Q: A tyrosine near the target's N-terminus meets a whole cluster of binder side chains. The target is an HTH luxR-type domain-containing protein from Marixanthomonas, and the binder is an 88-residue minibinder.

Target: MNIYTKLTTLLEEAKEHSFQLNTSETITVLDALKHISENKKILDKAIYHALVLKQQSPKVKNLTRRETQIFNLVGNGFRSKEIALMLSISQATVCTHRKNIIKKLNITGSRQLQSLAYKYTENKAINPLPTKNTQ

Starting binder: NELREAASRAMDSVIRQVRELIAYINSNGFSPRLRTLLERILEALEELRAFQDRAIRDGDDDEIERIYRFLHEVEERIVRIFADPANQ

The predicted pose of the binder on its target:
């Protein structure tokens, strides 16, 4: 087997194993790839999308699925334009979801939304609220 | 010459990228299977570097150009392993 075929085969095996990566593993590799790729914007978005999936919190159960995605993206520092692009929806739709999140969380605006969402993405700073079950 | 220098820079860059990936995986407790595959890729890249060094000594510009183009393919495929939308 020549060296070109050997490398190509190894790269295909690595691609197959990447489909079995969990979210944490994906984030780690995507972060490493920021030093490699000339197209850092695509990698930045992929990394932040994976971070959002990893840090979903059950505490905000009153949020819809879409609202939870947007809440997590806000906590990772994405702006409404970026969120719209990542979720393939309009900026107007993102703004509507943000207003609904603000209302459901009983907070007074975008500043408090960012602060609360940041706490949820920190994971360490959001100790699970004392739950009724103490296991 | 310019081709030789570009090919050498591309080889160094790809090898460095793979080493950094392996280091990230080791530091973060990543999948042993993927780590092993990346280590095998690194070993094969060192073999390709030796082949490149031989092509340079022999003045085989056709092979140097082939290696150079292949290294760009390798870089793109490494990125696509993890950034491909199908992985999400």
């Amino acid at each position: 087997m020549n060296i070109y075929t050997k490398l190509t085969t190894l790269l295909e095996e690595a691609k197959e194993h990447s489909f079995q990566l969990n979210t944490s593993e994906t984030i780690t590799v995507l972060d490493a790839l920021k030093h490699i790729s000339e197209n850092k914007k695509i990698l930045d978005k992929a990394i932040y999308h994976a971070l959002v999936l990893k840090q979903q919190s059950p505490k905000v159960k009153n949020l819809t699925r879409r609202e939870t995605q947007i809440f997590n993206l806000v906590g990772n520092g994405f702006r409404s334009k970026e969120i719209a692009l990542m979720l393939s929806i309009s900026q107007a739709t993102v703004c509507t979801h943000r207003k609904n999140i603000i209302k459901k969380l009983n907070i007074t605006g975008s500043r408090q939304l960012q602060s609360l969402a940041y706490k949820y993405t920190e994971n360490k700073a959001i100790n699970p609220l004392p739950t009724k079950n103490t296991q | 010459n310019e081709l030789r220098e570009a090919a050498s820079r591309a080889m160094d860059s790809v090898i460095r990228q793979v080493r950094e990936l392996i280091a990230y995986i080791n530091s973060n407790g990543f999948s042993p299977r993927l780590r092993t595959l990346l280590e095998r890729i690194l070993e094969a890249l060192e073999e390709l570097r030796a082949f490149q060094d031989r092509a340079i000594r022999d003045g085989d510009d056709d092979e140097i150009e082939r290696i150079y183009r292949f290294l760009h393919e390798v870089e793109e495929r490494i990125v696509r392993i993890f950034a491909d939308p199908a992985n999400q």

How do they fit together?

A: That tyrosine, target Tyr4, meets binder helices 2 and 3, which also cover target Leu7 and Leu11. Binder helix 1 lies against target Leu33 and Ile36. All structures and binding outcomes here are computed, not measured.

Q: In helix 3, binder Val74 rests on target Leu11, and binder Ala83 grazes target Leu30. Before I order Val74→Ala with Ala83→Gly, does the pair hurt binding?

A: Yes, predicted binding suffers. No reliable pose emerges; lost packing or a more flexible helix could be responsible.

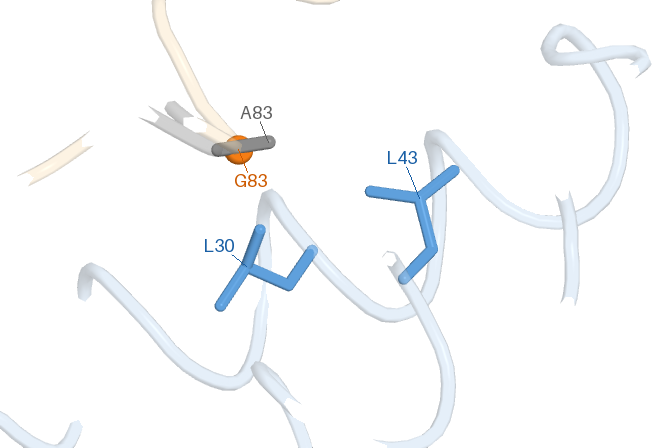
Ala83→Gly overlaid on the earlier pose near target Leu30 and Leu43, with the old side chain gray, the new orange and target residues blue. These views use one predicted model apiece and draw its polar contacts as dashes; the discussion ignores those that don't recur across predictions.

Q: Binder Leu34 touches target Ala14 and Leu21, binder Ile41 touches target Leu10 and Leu11, and binder Arg77 meets target Leu11 and Glu12. Do Leu34→Val, Ile41→Tyr and Arg77→Lys sacrifice binding strength?

A: Yes, a great deal of predicted strength. The mutant cannot be placed confidently. Tyrosine may crowd the target's leucines, but no replacement is isolated.

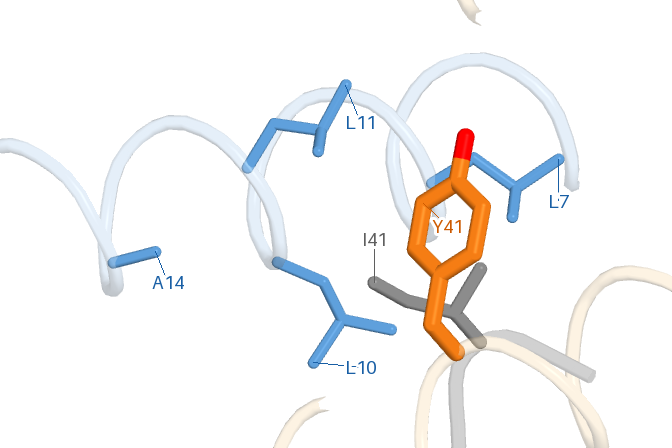
Ile41→Tyr among target Leu7, Leu10, Leu11 and Ala14.

Q: Binder Asn28, in helix 1, brushes target Thr28. Does Asn28→Lys make the binder stickier?

A: No, it is predicted to be about equally sticky and is not kept. Lysine makes the same marginal contact.

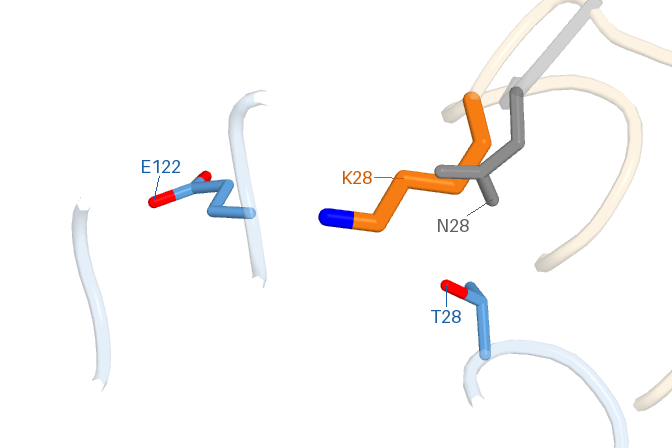
Asn28→Lys with target Thr28 and Glu122.

Q: Binder Leu21 lies against target Leu33, and binder Phe51 against target Tyr4. Would Leu21→Asn with Phe51→Tyr hurt binding?

A: Yes, modelled binding suffers. The pose is uncertain, though polar asparagine plausibly makes a poor partner for leucine.

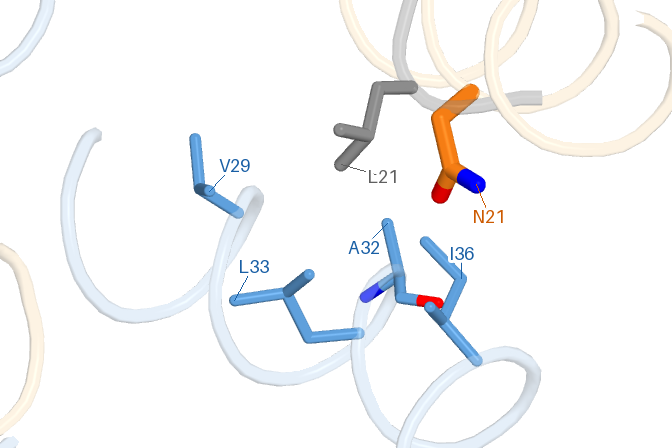
Leu21→Asn overlaid on the earlier pose near target Val29, Ala32, Leu33 and Ile36.

Q: Binder Glu47 touches target Ile3 and forms a salt bridge with target Lys6, while binder Ile81 contacts target Ala14, Lys15 and Ser18. Do Glu47→Ser and Ile81→Glu sacrifice strength?

A: Yes, predicted strength falls sharply. There is no dependable pose, but removing a charge pair and putting a charge into a packed spot could both be costly.

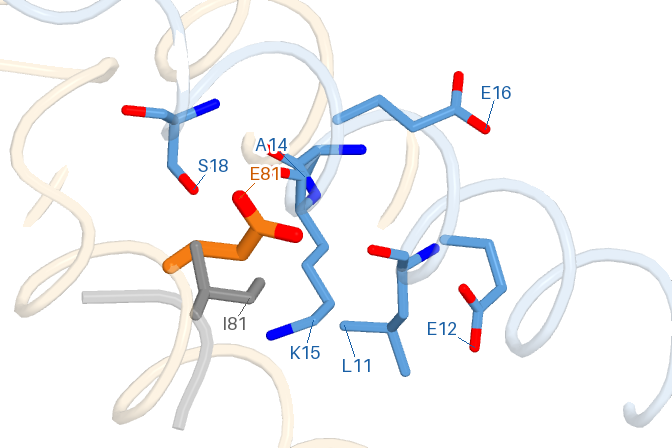
Ile81→Glu overlaid on the earlier pose near target Ala14, Lys15 and Ser18.

Q: Binder Leu21 sits on target Leu33, and binder Ile78 skims target Leu11 and Leu33. Do Leu21→Lys and Ile78→Val make it stickier?

A: No, less sticky in the prediction, with no clear pose. This second polar replacement at binder position 21 suggests a nonpolar preference, although neither comes alone.

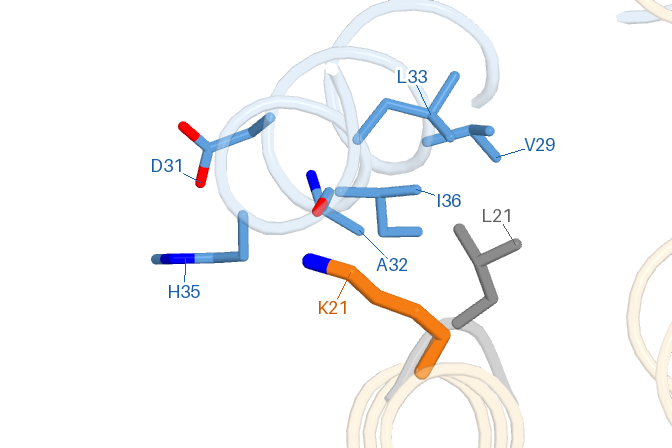
Leu21→Lys overlaid on the earlier pose near target Val29, Leu33 and Ile36.

Q: Binder Arg80, in helix 3, has no lasting target contact. Before Arg80→Ile goes on the order sheet, does it hurt?

A: No, it is predicted to be essentially neutral. Isoleucine finds no steady partner either, and the start remains the best design so far.

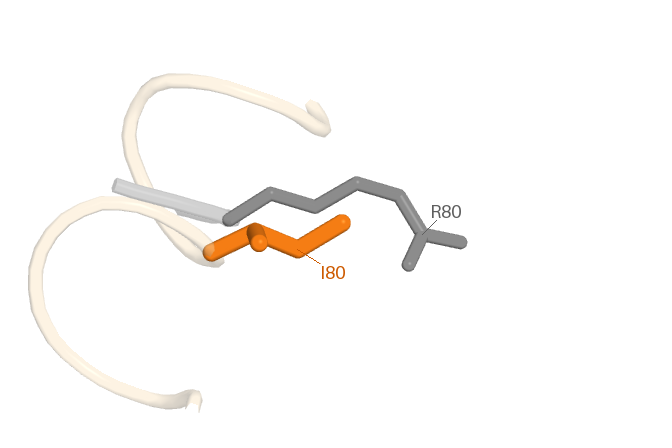
Arg80→Ile, with no target residue close enough to draw.

Q: Binder Ser13, in helix 1, lacks a steady partner, while binder Phe30, in a loop, touches target Leu21, Glu25 and Val29. Do Ser13→Arg and Phe30→Val sacrifice strength?

A: No, predicted strength improves, and both carry forward. Binder Val30 meets target Glu25 and Thr28, while the arginine has no steady contact. Binder Ser31 gains a hydrogen bond to target His17, and binder Leu34 shifts from target Ala14 to that histidine. The smaller valine may let the loop resettle, but the credit cannot be divided.

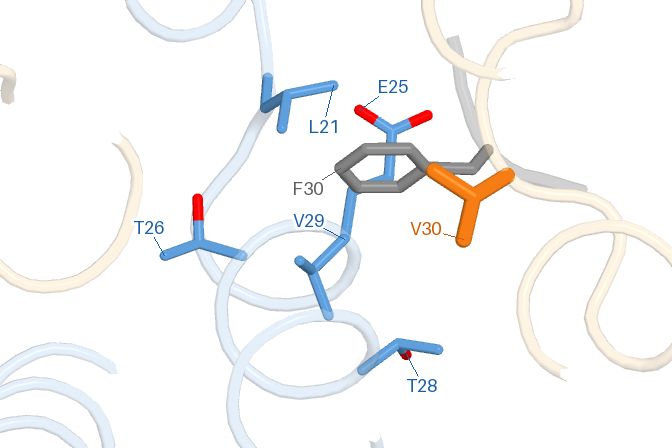
Phe30→Val near target Leu21, Glu25, Thr28 and Val29.

Q: Binder Leu48 covers target Ile3 and Leu7, and binder Glu63 hydrogen-bonds to target Tyr4. Do Leu48→Arg and Glu63→Lys make this new design stickier?

A: No, it is predicted to be far less sticky, and no trustworthy pose remains. Placing arginine's charge against two hydrophobic side chains is a likely cost.

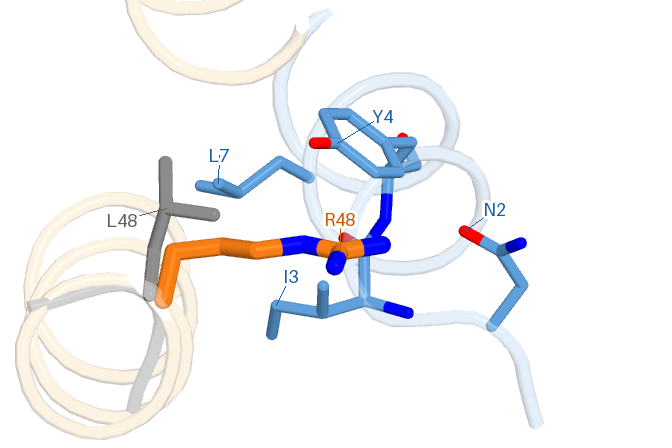
Leu48→Arg overlaid on the earlier pose near target Ile3, Tyr4 and Leu7.

Q: Binder Arg40 touches target Leu10 and pairs with target Glu13; binder Val79 and Asn87 touch target Leu43 and Phe19, respectively. Would Arg40→Trp, Val79→Ser and Asn87→Leu hurt binding?

A: Yes, computed binding suffers badly. With the pose unresolved, losing valine's nonpolar contact is only one possible cause.

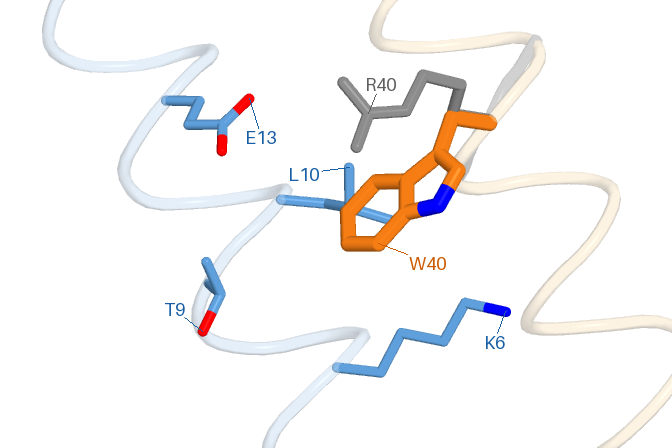
Arg40→Trp overlaid on the earlier pose near target Lys6, Leu10 and Glu13.

Q: Binder Leu34 now leans on target His17, and binder Phe70 on target Tyr4 and Leu7. Do Leu34→Phe and Phe70→Val sacrifice strength?

A: Yes, predicted strength drops. Binder Phe34 reaches target Ala14, His17, Leu21 and Val29, but binder positions 70 and 48 both lose target Leu7. Uncovering that leucine may outweigh the added packing.

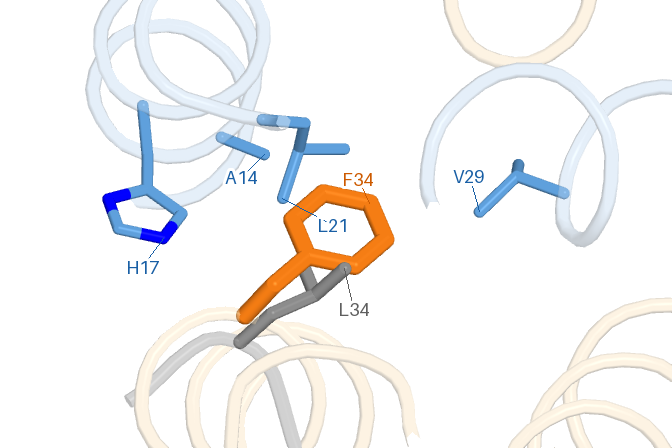
Leu34→Phe among target Ala14, His17, Leu21 and Val29.

Q: Binder Ser27 has no steady contact, and binder Pro85, late in helix 3, just reaches target His49. Do Ser27→Glu and Pro85→Ala make it stickier?

A: Yes, stickier in the model, and both are kept. The glutamate finds no steady partner, but binder Ala85, Ala86 and Gln88 now touch target Ser18, Ala46 and Phe19, respectively. Removing proline may let the helix end settle, though that effect is not isolated.

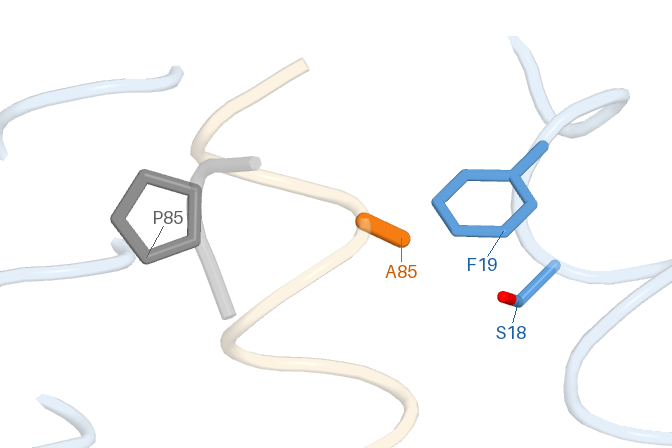
Pro85→Ala near target Ser18 and Phe19, with the old binder overlaid on the new pose.

Q: Binder Leu21 touches target Leu33, binder Asn28 touches target Thr28, and binder Asn87 grazes target His49. Before I order Leu21→Val, Asn28→Lys and Asn87→Ala, do they hurt?

A: No, they actually help predicted binding, and all carry forward. Binder Val21 meets target Val29 and Leu33, the lysine has no steady contact, and the alanine still grazes the histidine. Binder Arg13 and Arg16 gain target Ile36, while binder Tyr24 loses target Asp31 and Ala32. A smaller, still nonpolar side chain may help helix 1 reseat.

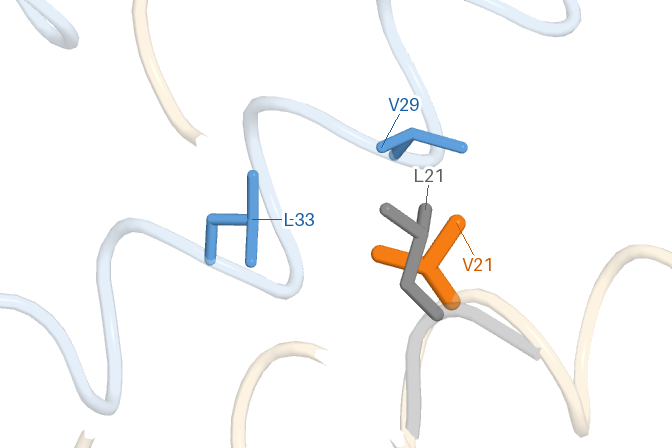
Leu21→Val near target Val29 and Leu33, with the old binder overlaid on the new pose.

Q: Binder Phe70 nestles against target Tyr4 and Leu7. Does Phe70→Tyr sacrifice strength?

A: Yes, the predicted loss is large. Tyrosine keeps both contacts and adds hydrogen bonds to target Thr8 and the backbone of target Tyr4, but binder Ser31 loses target Gln20, and binder Gln17 loses target Ser37. Accommodating the hydroxyl may shift the binder at a cost those bonds cannot repay.

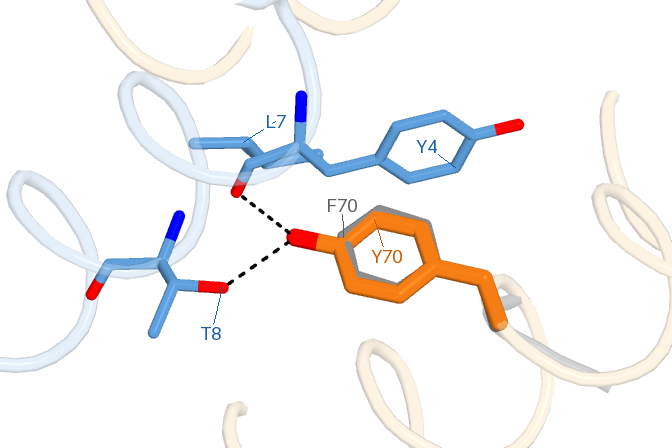
Phe70→Tyr beside target Tyr4, Leu7 and Thr8.

Q: Binder Gln17, in helix 1, lies against target Leu33, Ile36 and Ser37. Does Gln17→Met make it stickier?

A: Yes, it is predicted to be stickier and becomes the best design so far. Methionine keeps those partners, and binder Glu75 gains target Ser37. A flexible nonpolar chain probably suits this largely hydrophobic patch better than an amide.

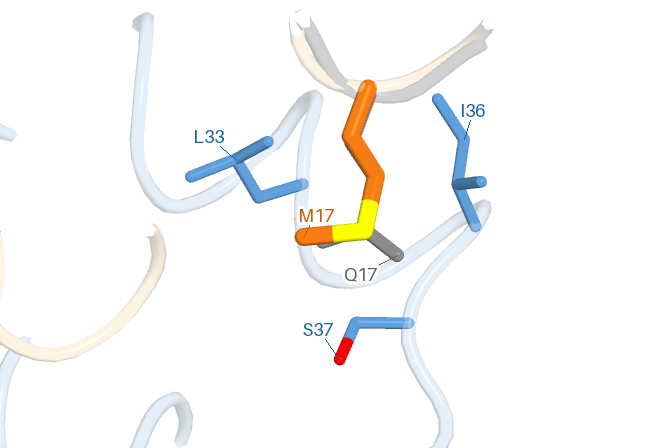
Gln17→Met against target Leu33, Ile36 and Ser37.

Q: Binder Leu34 now touches target Ala14 and Leu21, with a backbone hydrogen bond to target Gln20; binder Ala83 skims target Leu30, Ile42 and Ala46. Would Leu34→Asn and Ala83→Gly hurt?

A: Yes, predicted binding suffers greatly. Asparagine instead bonds to the backbone of target Ser18 and Phe19, glycine stays marginal, and binder Phe82 loses target Leu33. Lost hydrophobic packing is a plausible cause, but glycine may also loosen helix 3.

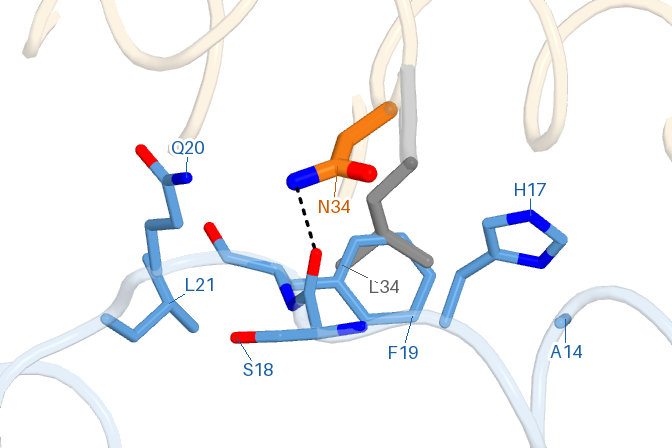
Leu34→Asn near target Ala14, Ser18, Phe19 and Leu21.

Q: Binder Arg40 rests on target Leu10, and binder Glu63 hydrogen-bonds to target Tyr4. Do Arg40→Trp and Glu63→Met sacrifice strength?

A: No, predicted strength is preserved, though neither is kept. Tryptophan holds the leucine contact, while methionine only brushes the tyrosine. The hydrogen bond seems dispensable, and the earlier losses involving these positions may owe more to the accompanying replacements.

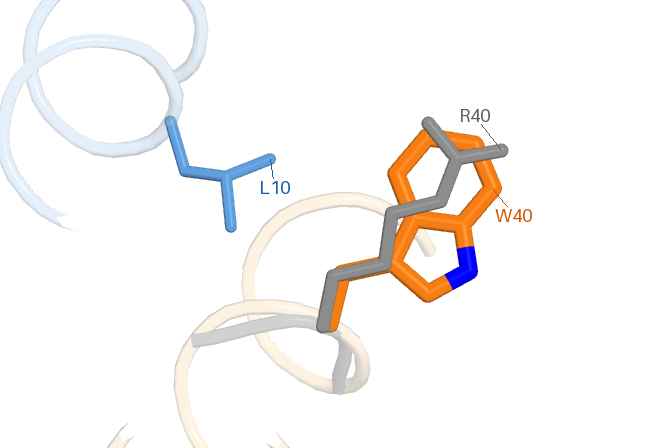
Arg40→Trp beside target Leu10.

Q: Binder Phe51 now lacks a steady contact, and binder Glu76 touches target Ile42. Do Phe51→Lys and Glu76→His make it stickier?

A: No, about equally sticky in the model, so neither is adopted. Lysine reaches target Tyr4, histidine only skims target Asn39 and Ile42, and binder Arg80 loses that isoleucine. Small gains and losses may cancel.

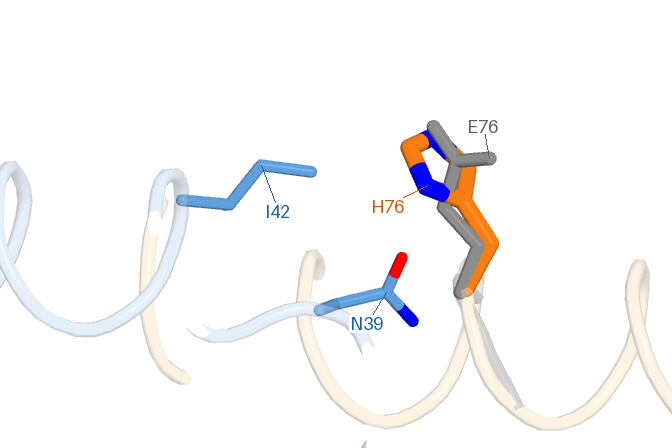
Glu76→His near target Asn39 and Ile42.

Q: Which design is best overall?

A: The one carrying Ser13→Arg, Gln17→Met, Leu21→Val, Ser27→Glu, Asn28→Lys, Phe30→Val, Pro85→Ala and Asn87→Ala. It is predicted to bind far better than the start, with a confidently modelled interface.

Final binder: NELREAASRAMDRVIRMVREVIAYINEKGVSPRLRTLLERILEALEELRAFQDRAIRDGDDDEIERIYRFLHEVEERIVRIFADAAAQ

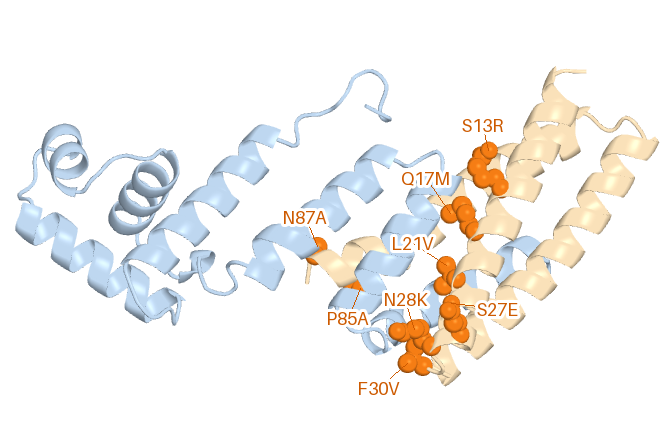
The final complex, with the target pale blue, the binder pale orange and side chains that differ from the start as orange spheres.

Q: What does this target want from a binder?

A: The predictions favor a broad nonpolar face. Binder Leu48 and Phe70 cover target Tyr4 and Leu7, binder Ile41 and Val74 cover target Leu11, and binder Leu34, Ile81 and Phe82 extend the packing across target Ala14, Leu21 and Leu33. Alongside, binder Glu47, Arg77, Asp84 and Arg13 form salt bridges with target Lys6, Glu12, Lys15 and Glu38, respectively.

The clearest predicted preferences on the binder are methionine over glutamine at 17 and phenylalanine over tyrosine at 70. Combined mutants also favor valine at 21 and 30, leucine at 34 and alanine over proline at 85, while 40, 51, 63 and 80 tolerate some change. The predictions argue against polar or charged side chains at the packed hydrophobic positions, even when they add hydrogen bonds, and more tentatively against glycine in helix 3.